# Reshaping an antibody's interface with a bacterial cupin

The target is a bacterial cupin type-2 domain-containing protein, possibly just one domain of it: MIAASIFDLPELIPDREILEILAQSQAIRLERIISTGQTTPRGQWYDQSEFEWVILLQGFAEISYEDGSQVNLQAGDYLLILPHQKHRVEFTSNNPPCIWLAIHYR

The starting binder is an antibody Fv: VH: QVQLVQSGAEVKKPGSSVKVSCKASGGTFSNFRVSWVRQAPGQGLEYLGWIFALFDATKYNEKFKGRVTITADKSTSTAYMELSSLRSEDTAVYYCARGNSDNPRVVDGILYWGQGTMVTVSS VL: DVVMTQSPLSLPVTLGQPASISCRSSQSFVFSPDNIRLYWFQQRPGQSPRRLIYKASNRDSGVPDRFSGSGSGTDFTLKISRVEAEDVGVYYCMQYDDALYTFGQGTKLEIK

The predicted pose of the binder on its target:
């Protein structure tokens, strides 16, 4: 009765990313992220103190880093984002939506 | 050997649509983006948008949003650009282009170009 | 949107003399040299564009060594050390940002 599918989407998907904590402890936080064309606003960067291991489970996306490097991701592709490694989302597909699993840890 | 071969020249009336084809060979068609670029007579290059056929994912220049539709047929390794509600200002050579890499994870610049397709819009 | 501004727009040059074309981006990013998203293209009369330079300073295969690219941040330059007759054409810079490409308006190189 606690089994669920990471691919189950809400009936209405807003025009913002959906972030949902799936599991959490003091050591680790697991999140589902649903993106439908959202990108990081121009001039902004994600900058976090934790490690982030993130996998794209559905869709297509493009990620870039502050040093200018960039990568396309398809379903099954993952990244390890290091503490304070500034990054931004350049593109996310809407059809199909992007479904991410992110794992934050220290 | 990478090649991009485009459909032939077209003459269209204002208000109609045009669909230009771009057949790719050499490499894995679904693994790279196909870009579309146009050039009006005597003018510079203007980027229209791209398709990544693996996911049927598209991105358009906002200037053309609503008039440009980019599609692909993986079974024939062919990309298409359709421009609707044509105006005389849309008279241009239309190019398809791609980058160097067949690795879908790589974001690279444009390298290979089709021969161009002249589209003339006149009444 | 990113705007790419080229200067000059018209460049008459005597055969054998150097030429210099500048390109300025309205968006300033400081990237490591291996990641600069700036490209140069040559378009000879009646032909499709041909890429000369990728990542600001790297010549593509088959491009003569008289062509060189440099720059960082917002300001980039294409240089031709000794112009030859075959160099006649229009030169474009291009940048990739926000998952789209943007071209400069072009520089027409002509022989005096």
């Amino acid at each position: 009765m606690i089994a669920a599918s990471i691919f189950d989407l809400p009936e209405l998907i807003p025009d913002r990313e959906i972030l949902e904590i799936l599991a959490q402890s003091q050591a680790i936080r697991l999140e589902r992220i649903i993106s439908t064309g959202q990108t990081t606003p121009r001039g902004q960067w994600y900058d976090q103190s934790e490690f982030e291991w993130v996998i794209l489970l559905q869709g297509f996306a493009e990620i870039s880093y502050e040093d200018g490097s960039q990568v396309n991701l398809q379903a099954g592709d993952y990244l390890l984002i290091l503490p304070h490694q500034k990054h931004r989302v350049e593109f996310t597909s809407n059809n199909p939506p992007c479904i991410w699993l992110a794992i934050h840890y220290r | 050997q990478v090649q991009l071969v485009q459909s032939g020249a077209e003459v269209k009336k204002p208000g109609s649509s045009v669909k230009v084809s771009c057949k790719a060979s050499g490499g894995t068609f679904s693994n790279f983006r196909v870009s579309w670029v146009r050039q009006a007579p005597g003018q510079g290059l203007e980027y229209l948008g791209w398709i990544f056929a693996l996911f049927d994912a598209t991105k358009y220049n906002e200037k053309f949003k609503g008039r440009v539709t980019i599609t692909a047929d993986k079974s024939t390794s062919t990309a298409y650009m359709e421009l609707s509600s044509l105006r005389s200002e849309d008279t241009a050579v239309y190019y398809c282009a791609r980058g160097n890499s067949d690795n879908p994870r790589v974001v690279d610049g444009i390298l290979y170009w089709g021969q161009g397709t002249m589209v003339t819009v006149s009444s | 949107d990113v705007v790419m501004t080229q200067s000059p727009l018209s460049l008459p040059v005597t055969l054998g003399q150097p030429a210099s074309i500048s390109c300025r981006s309205s968006q300033s990013f400081v990237f490591s040299p291996d990641n600069i998203r700036l490209y140069w293209f040559q378009q000879r009369p009646g032909q499709s564009p041909r890429r000369l330079i990728y990542k600001a300073s790297n010549r593509d295969s088959g491009v003569p060594d008289r062509f060189s690219g440099s720059g960082s941040g917002t300001d980039f330059t294409l240089k031709i050390s000794r112009v030859e007759a075959e160099d006649v054409g229009v030169y474009y810079c291009m940048q990739y940002d926000d998952a789209l490409y943007t071209f400069g308006q072009g520089t027409k190189l002509e022989i005096k």

Residues are numbered sequentially along each chain, not by an antibody convention. All structures and binding outcomes here come from computation, not measurement.

The site spans target strands and adjoining loops. Heavy-chain CDR-H2 rests on target F60 and F91, CDR-H3 follows the target strand from Q70 to N72, and both antibody chains reach target E62. Light-chain CDR-L1 meets target D67 and G68, while CDR-L3 lies beside target R42 and E90.

Each variant is built on and compared with the template, meaning the best design so far.

## The light-chain loops at target R42 and E90

The first variant combines light-chain F29Y and D98Y and is predicted to bind more tightly than the starting design. Light-chain D98 forms a salt bridge with target R42 but also sits near the negative charge of target E90. The tyrosine instead lies against target R42 and R88 and hydrogen-bonds to the backbone of target G43. Target R42 finds a new salt-bridge partner in light-chain D1, while light-chain Q27 and S32 each give up a contact.

Aromatic rings pack well against arginine, and a neutral residue avoids the repulsion, so D98Y is the likelier contributor. Light-chain position 29 has no steady contact before or after, though its effect is not tested separately. Both substitutions enter the template.

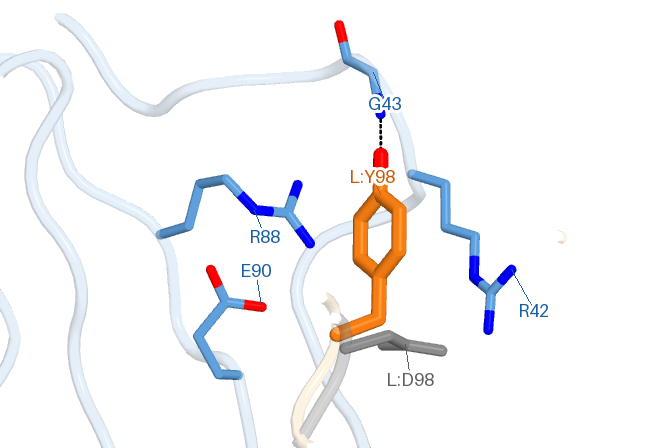
Light-chain D98Y beside target R42, G43, R88 and E90, with the old side chain in gray, the new one in orange and target residues in blue. These views use one predicted model apiece and draw its polar contacts as dashes; only those that persist from model to model count as bonds in the text.

## The heavy-chain loops around target F60 and N72

Heavy-chain F52R, T58F and R105L, together with light-chain S32I, come out far behind in the prediction. In the template, heavy-chain F52 rests on target F60, and heavy-chain T58 grazes target F91. Heavy-chain R105 makes a salt bridge with target D77 and pairs backbones with target N72, as light-chain S32 does with target D67. The variant cannot be placed reliably, so its contacts are unknown. Giving up both an aromatic pairing and a salt bridge is a plausible cause, and the template stays.

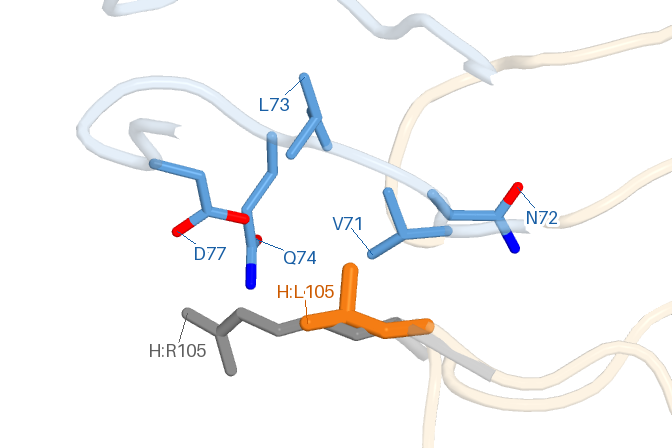
Heavy-chain R105L near target V71, N72, L73, Q74 and D77, with the variant laid onto the template's pose.

Pairing heavy-chain V106Y with light-chain P33K is predicted to weaken binding. The valine's backbone hydrogen-bonds to target N72, whereas the tyrosine only brushes target Q70, V71 and N72. Light-chain position 33 has no steady contact in either form, although removing a proline can loosen a loop. Either change could be responsible, and the pair is set aside.

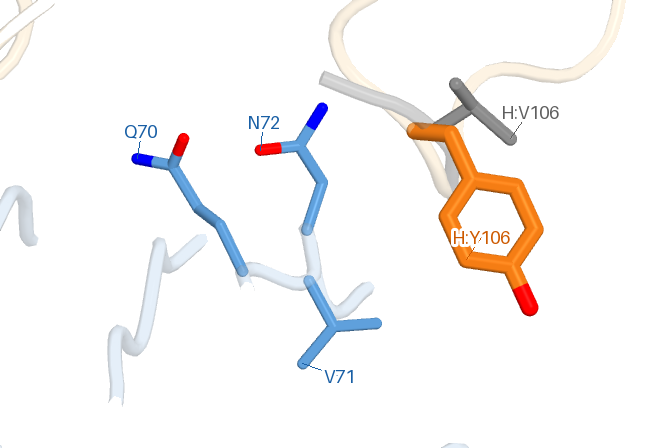
Heavy-chain V106Y alongside target Q70, V71 and N72.

A variant with heavy-chain R33N and light-chain Y98W is predicted to bind much more weakly. Asparagine cannot reproduce the salt bridge from heavy-chain R33 to target E62, and may be too short to reach target N72. Tryptophan is bulkier than the tyrosine that fits against target R42, G43 and R88, and lacks its hydroxyl. With no dependable model of this complex, these explanations remain inferences. Neither substitution is kept.

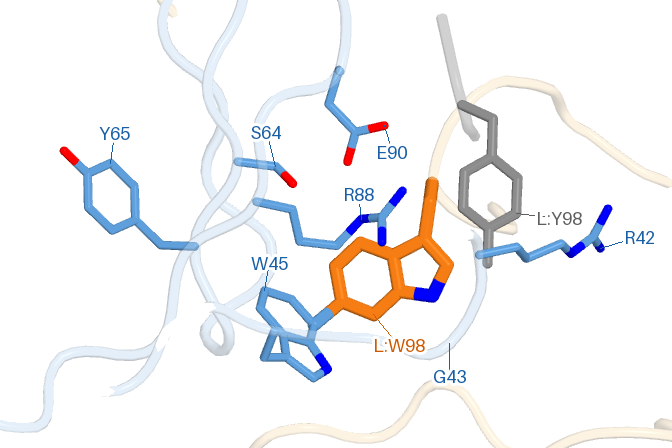
Light-chain Y98W among target R42, G43, W45, S64, Y65, R88 and E90.

Heavy-chain R33Y with heavy-chain F52M comes out far behind in the prediction. The contacts look reasonable: the tyrosine hydrogen-bonds to target E62 and N72, and both new side chains touch target F60. However, a neutral hydrogen bond replaces the salt bridge to target E62, and a flexible methionine replaces an aromatic ring. The charge, the ring or both may matter more than contact alone. The template is unchanged.

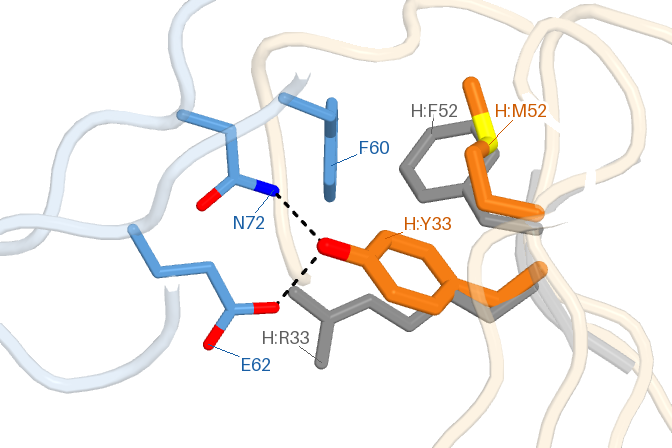
Heavy-chain R33Y and F52M with target F60, E62 and N72.

## The rim at target E66 and Q74

The next variant carries heavy-chain L54K and V106Y with light-chain V30K and D34G, and it comes out ahead in the prediction. Two hydrophobic residues that scarcely reach the target become lysines with polar partners. Heavy-chain K54 hydrogen-bonds to target Q74, and light-chain K30 lies against target E66 in a salt bridge. Heavy-chain Y106 loses the valine's backbone bond to target N72, but neighbouring heavy-chain R105 gains packing against target V71. Light-chain position 34 has no steady contact either way.

Long, charged side chains seem to suit this polar rim, and removing an aspartate may help a loop that faces acidic target residues. V106Y has now appeared in both a gain and a loss, so its own effect is unclear. All four substitutions join the template.

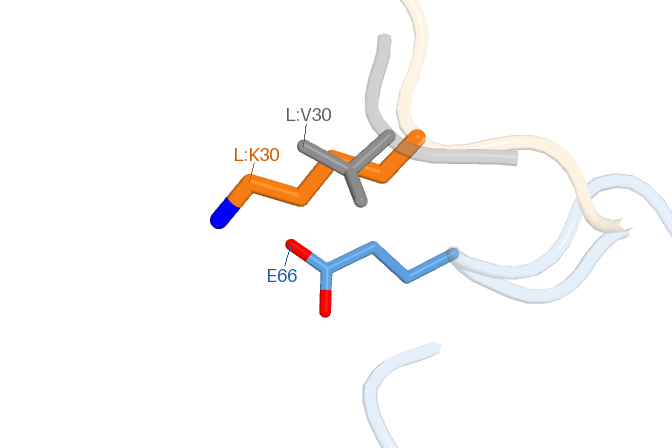
Light-chain V30K next to target E66.

## The middle of the site, around target G68 and Q70

Light-chain R37T and Y96G together are predicted to weaken binding greatly. In the template, the arginine hydrogen-bonds to the backbone of target G68, while the tyrosine bonds to target E62 and lies against target E62 and Q70. No trustworthy pose emerges for the variant. Threonine probably falls short of the target, and glycine would leave a gap in place of the ring. Both are discarded.

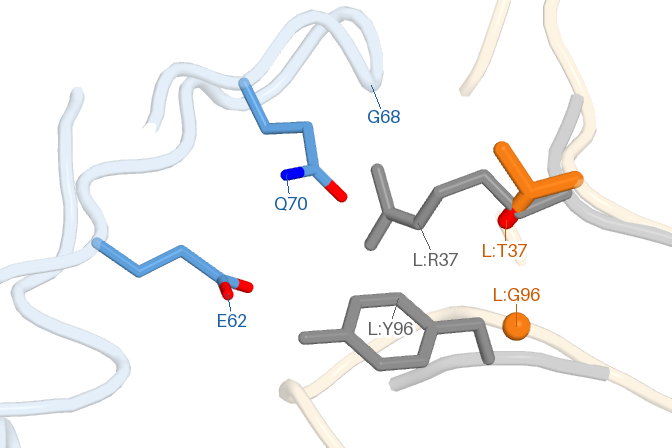
Light-chain R37T and Y96G near target E62, G68 and Q70, with the variant superimposed on the template's pose.

Heavy-chain L111A with light-chain P33K leaves predicted binding about the same. Neither position has a steady target contact before or after. Shifts elsewhere may offset one another: for example, light-chain R37 gains a hydrogen bond to target S64, while light-chain D1 loses its salt bridge to target R42. The template stays as it is.

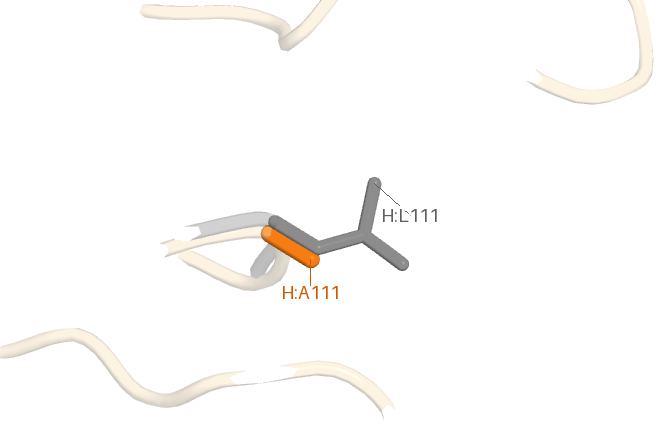
Heavy-chain L111A, with no target residue close enough to draw.

With heavy-chain T58N and V107L, the variant comes out roughly level in the prediction. Heavy-chain position 58 only skims target F91 in either form. At heavy-chain position 107, packing against target Q70 gives way to a backbone hydrogen bond with the same residue, and heavy-chain A57 picks up contact with target F60. These conservative changes appear tolerated but are not carried forward.

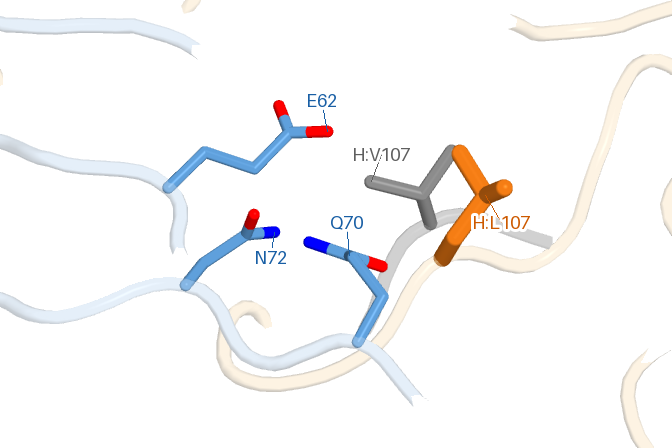
Heavy-chain V107L beside target E62, Q70 and N72.

Combining heavy-chain N100K with light-chain F31Y makes little difference to predicted binding. Either ring at light-chain position 31 covers target D67 and G68, suggesting that the hydroxyl adds little. Heavy-chain position 100 remains without a steady partner. Hydrogen bonds around target N72 rearrange with no evident benefit, and the template is retained.

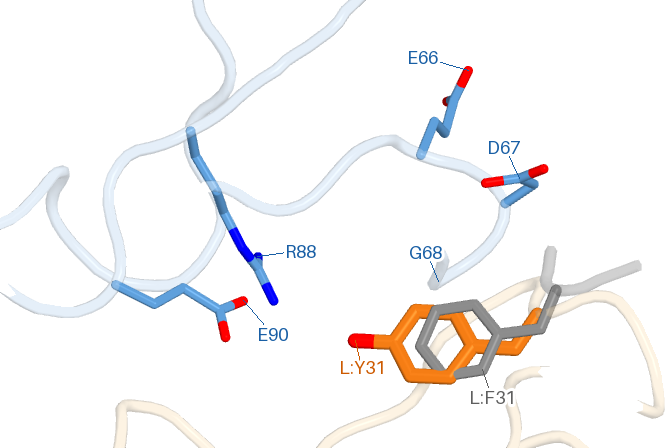
Light-chain F31Y with target E66, D67, G68, R88 and E90.

## CDR-L3 and its neighbours near target E90 and F91

Heavy-chain W50F plus light-chain A99H is predicted to weaken binding sharply. In the template, the tryptophan sits against target F91, and the alanine just reaches target E62, E90 and F91. Phenylalanine offers less packing surface, and histidine may crowd a space suited to a small residue. The variant's placement is too uncertain to confirm either idea, and it is dropped.

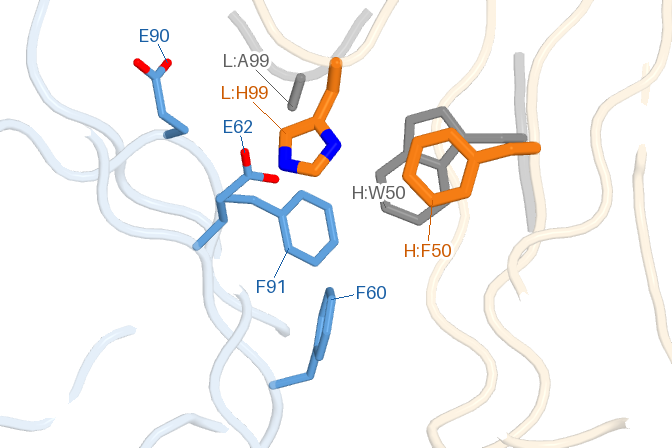
Light-chain A99H and heavy-chain W50F near target F60, E62, E90 and F91.

The variant bearing light-chain R37Y and Y98D is predicted to bind far more weakly. Where light-chain R37 bonds to the backbone of target G68, the tyrosine touches target W45, S64, G68 and Q70 and bonds to the backbones of target Y65 and S69. The restored aspartate regains its salt bridge with target R42 and adds hydrogen bonds involving target T39 and E90.

New contacts do not guarantee a better design. Packing against target R88 disappears, as do the light-chain D1 salt bridge and some CDR-L1 packing against target E66 and D67. Returning an acid to the neighbourhood of target E90 may also be costly, consistent with the first variant. Neither substitution is adopted.

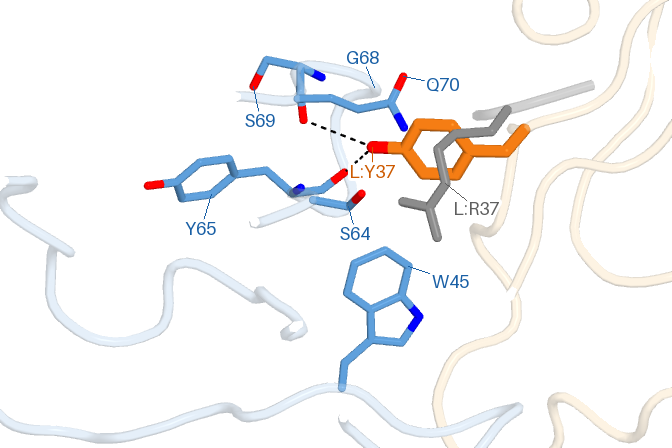
Light-chain R37Y among target W45, S64, Y65, G68, S69 and Q70, with the old binder laid onto the new pose.

Heavy-chain V107T and light-chain A99I come out far behind in the prediction. The threonine trades packing against target Q70 for a hydrogen bond to target N72, and the isoleucine, despite its size, only grazes target R42 and E90. Nearby CDR-L3 contacts rearrange, heavy-chain K59 leaves target F91, and light-chain N35 loses its bond to target D67. Extra bulk at light-chain position 99 may displace the binder, as suspected for histidine, though the polar threonine could also be at fault. The template stands.

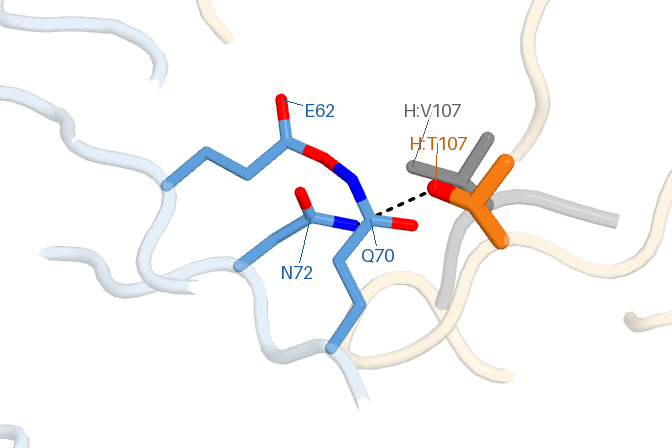
Heavy-chain V107T beside target E62, Q70 and N72.

Heavy-chain L111A with light-chain D97L is predicted to strengthen binding. Neither new residue has a steady target contact. However, light-chain D97 in the template sits near the like charge of target E90 and no longer has its original salt bridge to target R42, so leucine plausibly removes an uncompensated repulsion. Light-chain Y29 also gains packing against target W45 and light-chain R37 bonds to target S64, while light-chain F31 loses touch with target D67. L111A brings no gain alongside light-chain P33K, which points toward D97L without isolating it. Both substitutions are kept.

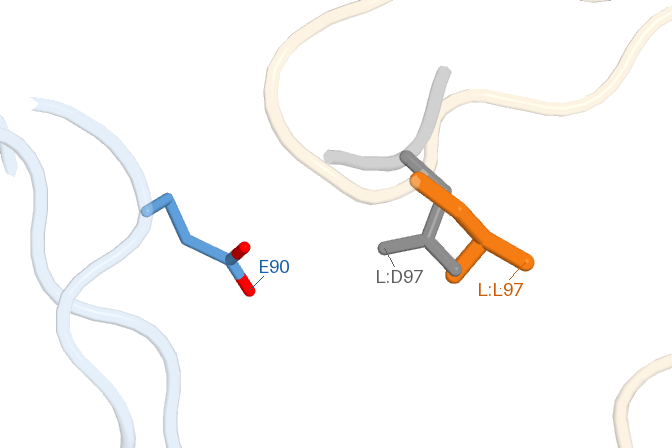
Light-chain D97L near target E90.

## The interface as a whole

That variant is the best design overall and is predicted to bind far more tightly than the start: VH: QVQLVQSGAEVKKPGSSVKVSCKASGGTFSNFRVSWVRQAPGQGLEYLGWIFAKFDATKYNEKFKGRVTITADKSTSTAYMELSSLRSEDTAVYYCARGNSDNPRYVDGIAYWGQGTMVTVSS VL: DVVMTQSPLSLPVTLGQPASISCRSSQSYKFSPGNIRLYWFQQRPGQSPRRLIYKASNRDSGVPDRFSGSGSGTDFTLKISRVEAEDVGVYYCMQYLYALYTFGQGTKLEIK

It carries heavy-chain L54K, V106Y and L111A and light-chain F29Y, V30K, D34G, D97L and D98Y, and its interface is modelled with confidence.

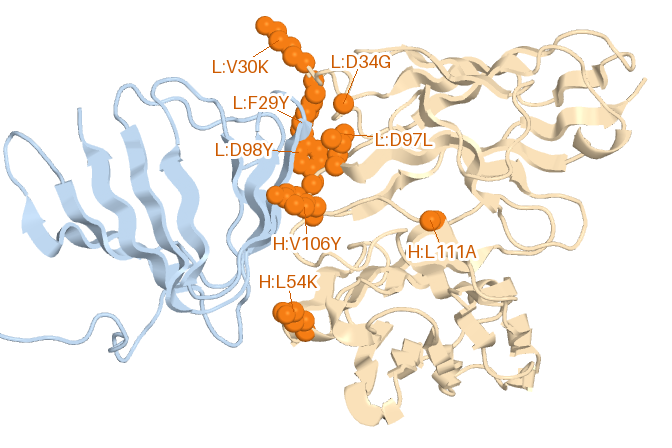
The whole final complex, with the target in pale blue, the binder in pale orange and side chains that differ from the start as orange spheres.

Because the substitutions come in groups, preferences at single positions are inferences. In the middle of the site, the predictions favor arginine at heavy-chain 33 and tyrosine at light-chain 96 to engage target E62, with light-chain R37 reaching target S64 and G68. They favor aromatic heavy-chain W50, F52 and F55 over target F91 and F60. Along target Q70 to N72, they favor CDR-H3 backbone bonds, a hydrophobic residue at heavy-chain 107, and heavy-chain R105 extending to target D77.

At the edges, the predictions favor tyrosine at light-chain 98 against target R42 and R88, and lysines at light-chain 30 and heavy-chain 54 facing target E66 and Q74. They disfavor acidic CDR-L3 residues near target E90, bulk at light-chain 99, and replacing the central arginines or shrinking the aromatic residues beside them, even when the replacement finds contacts of its own.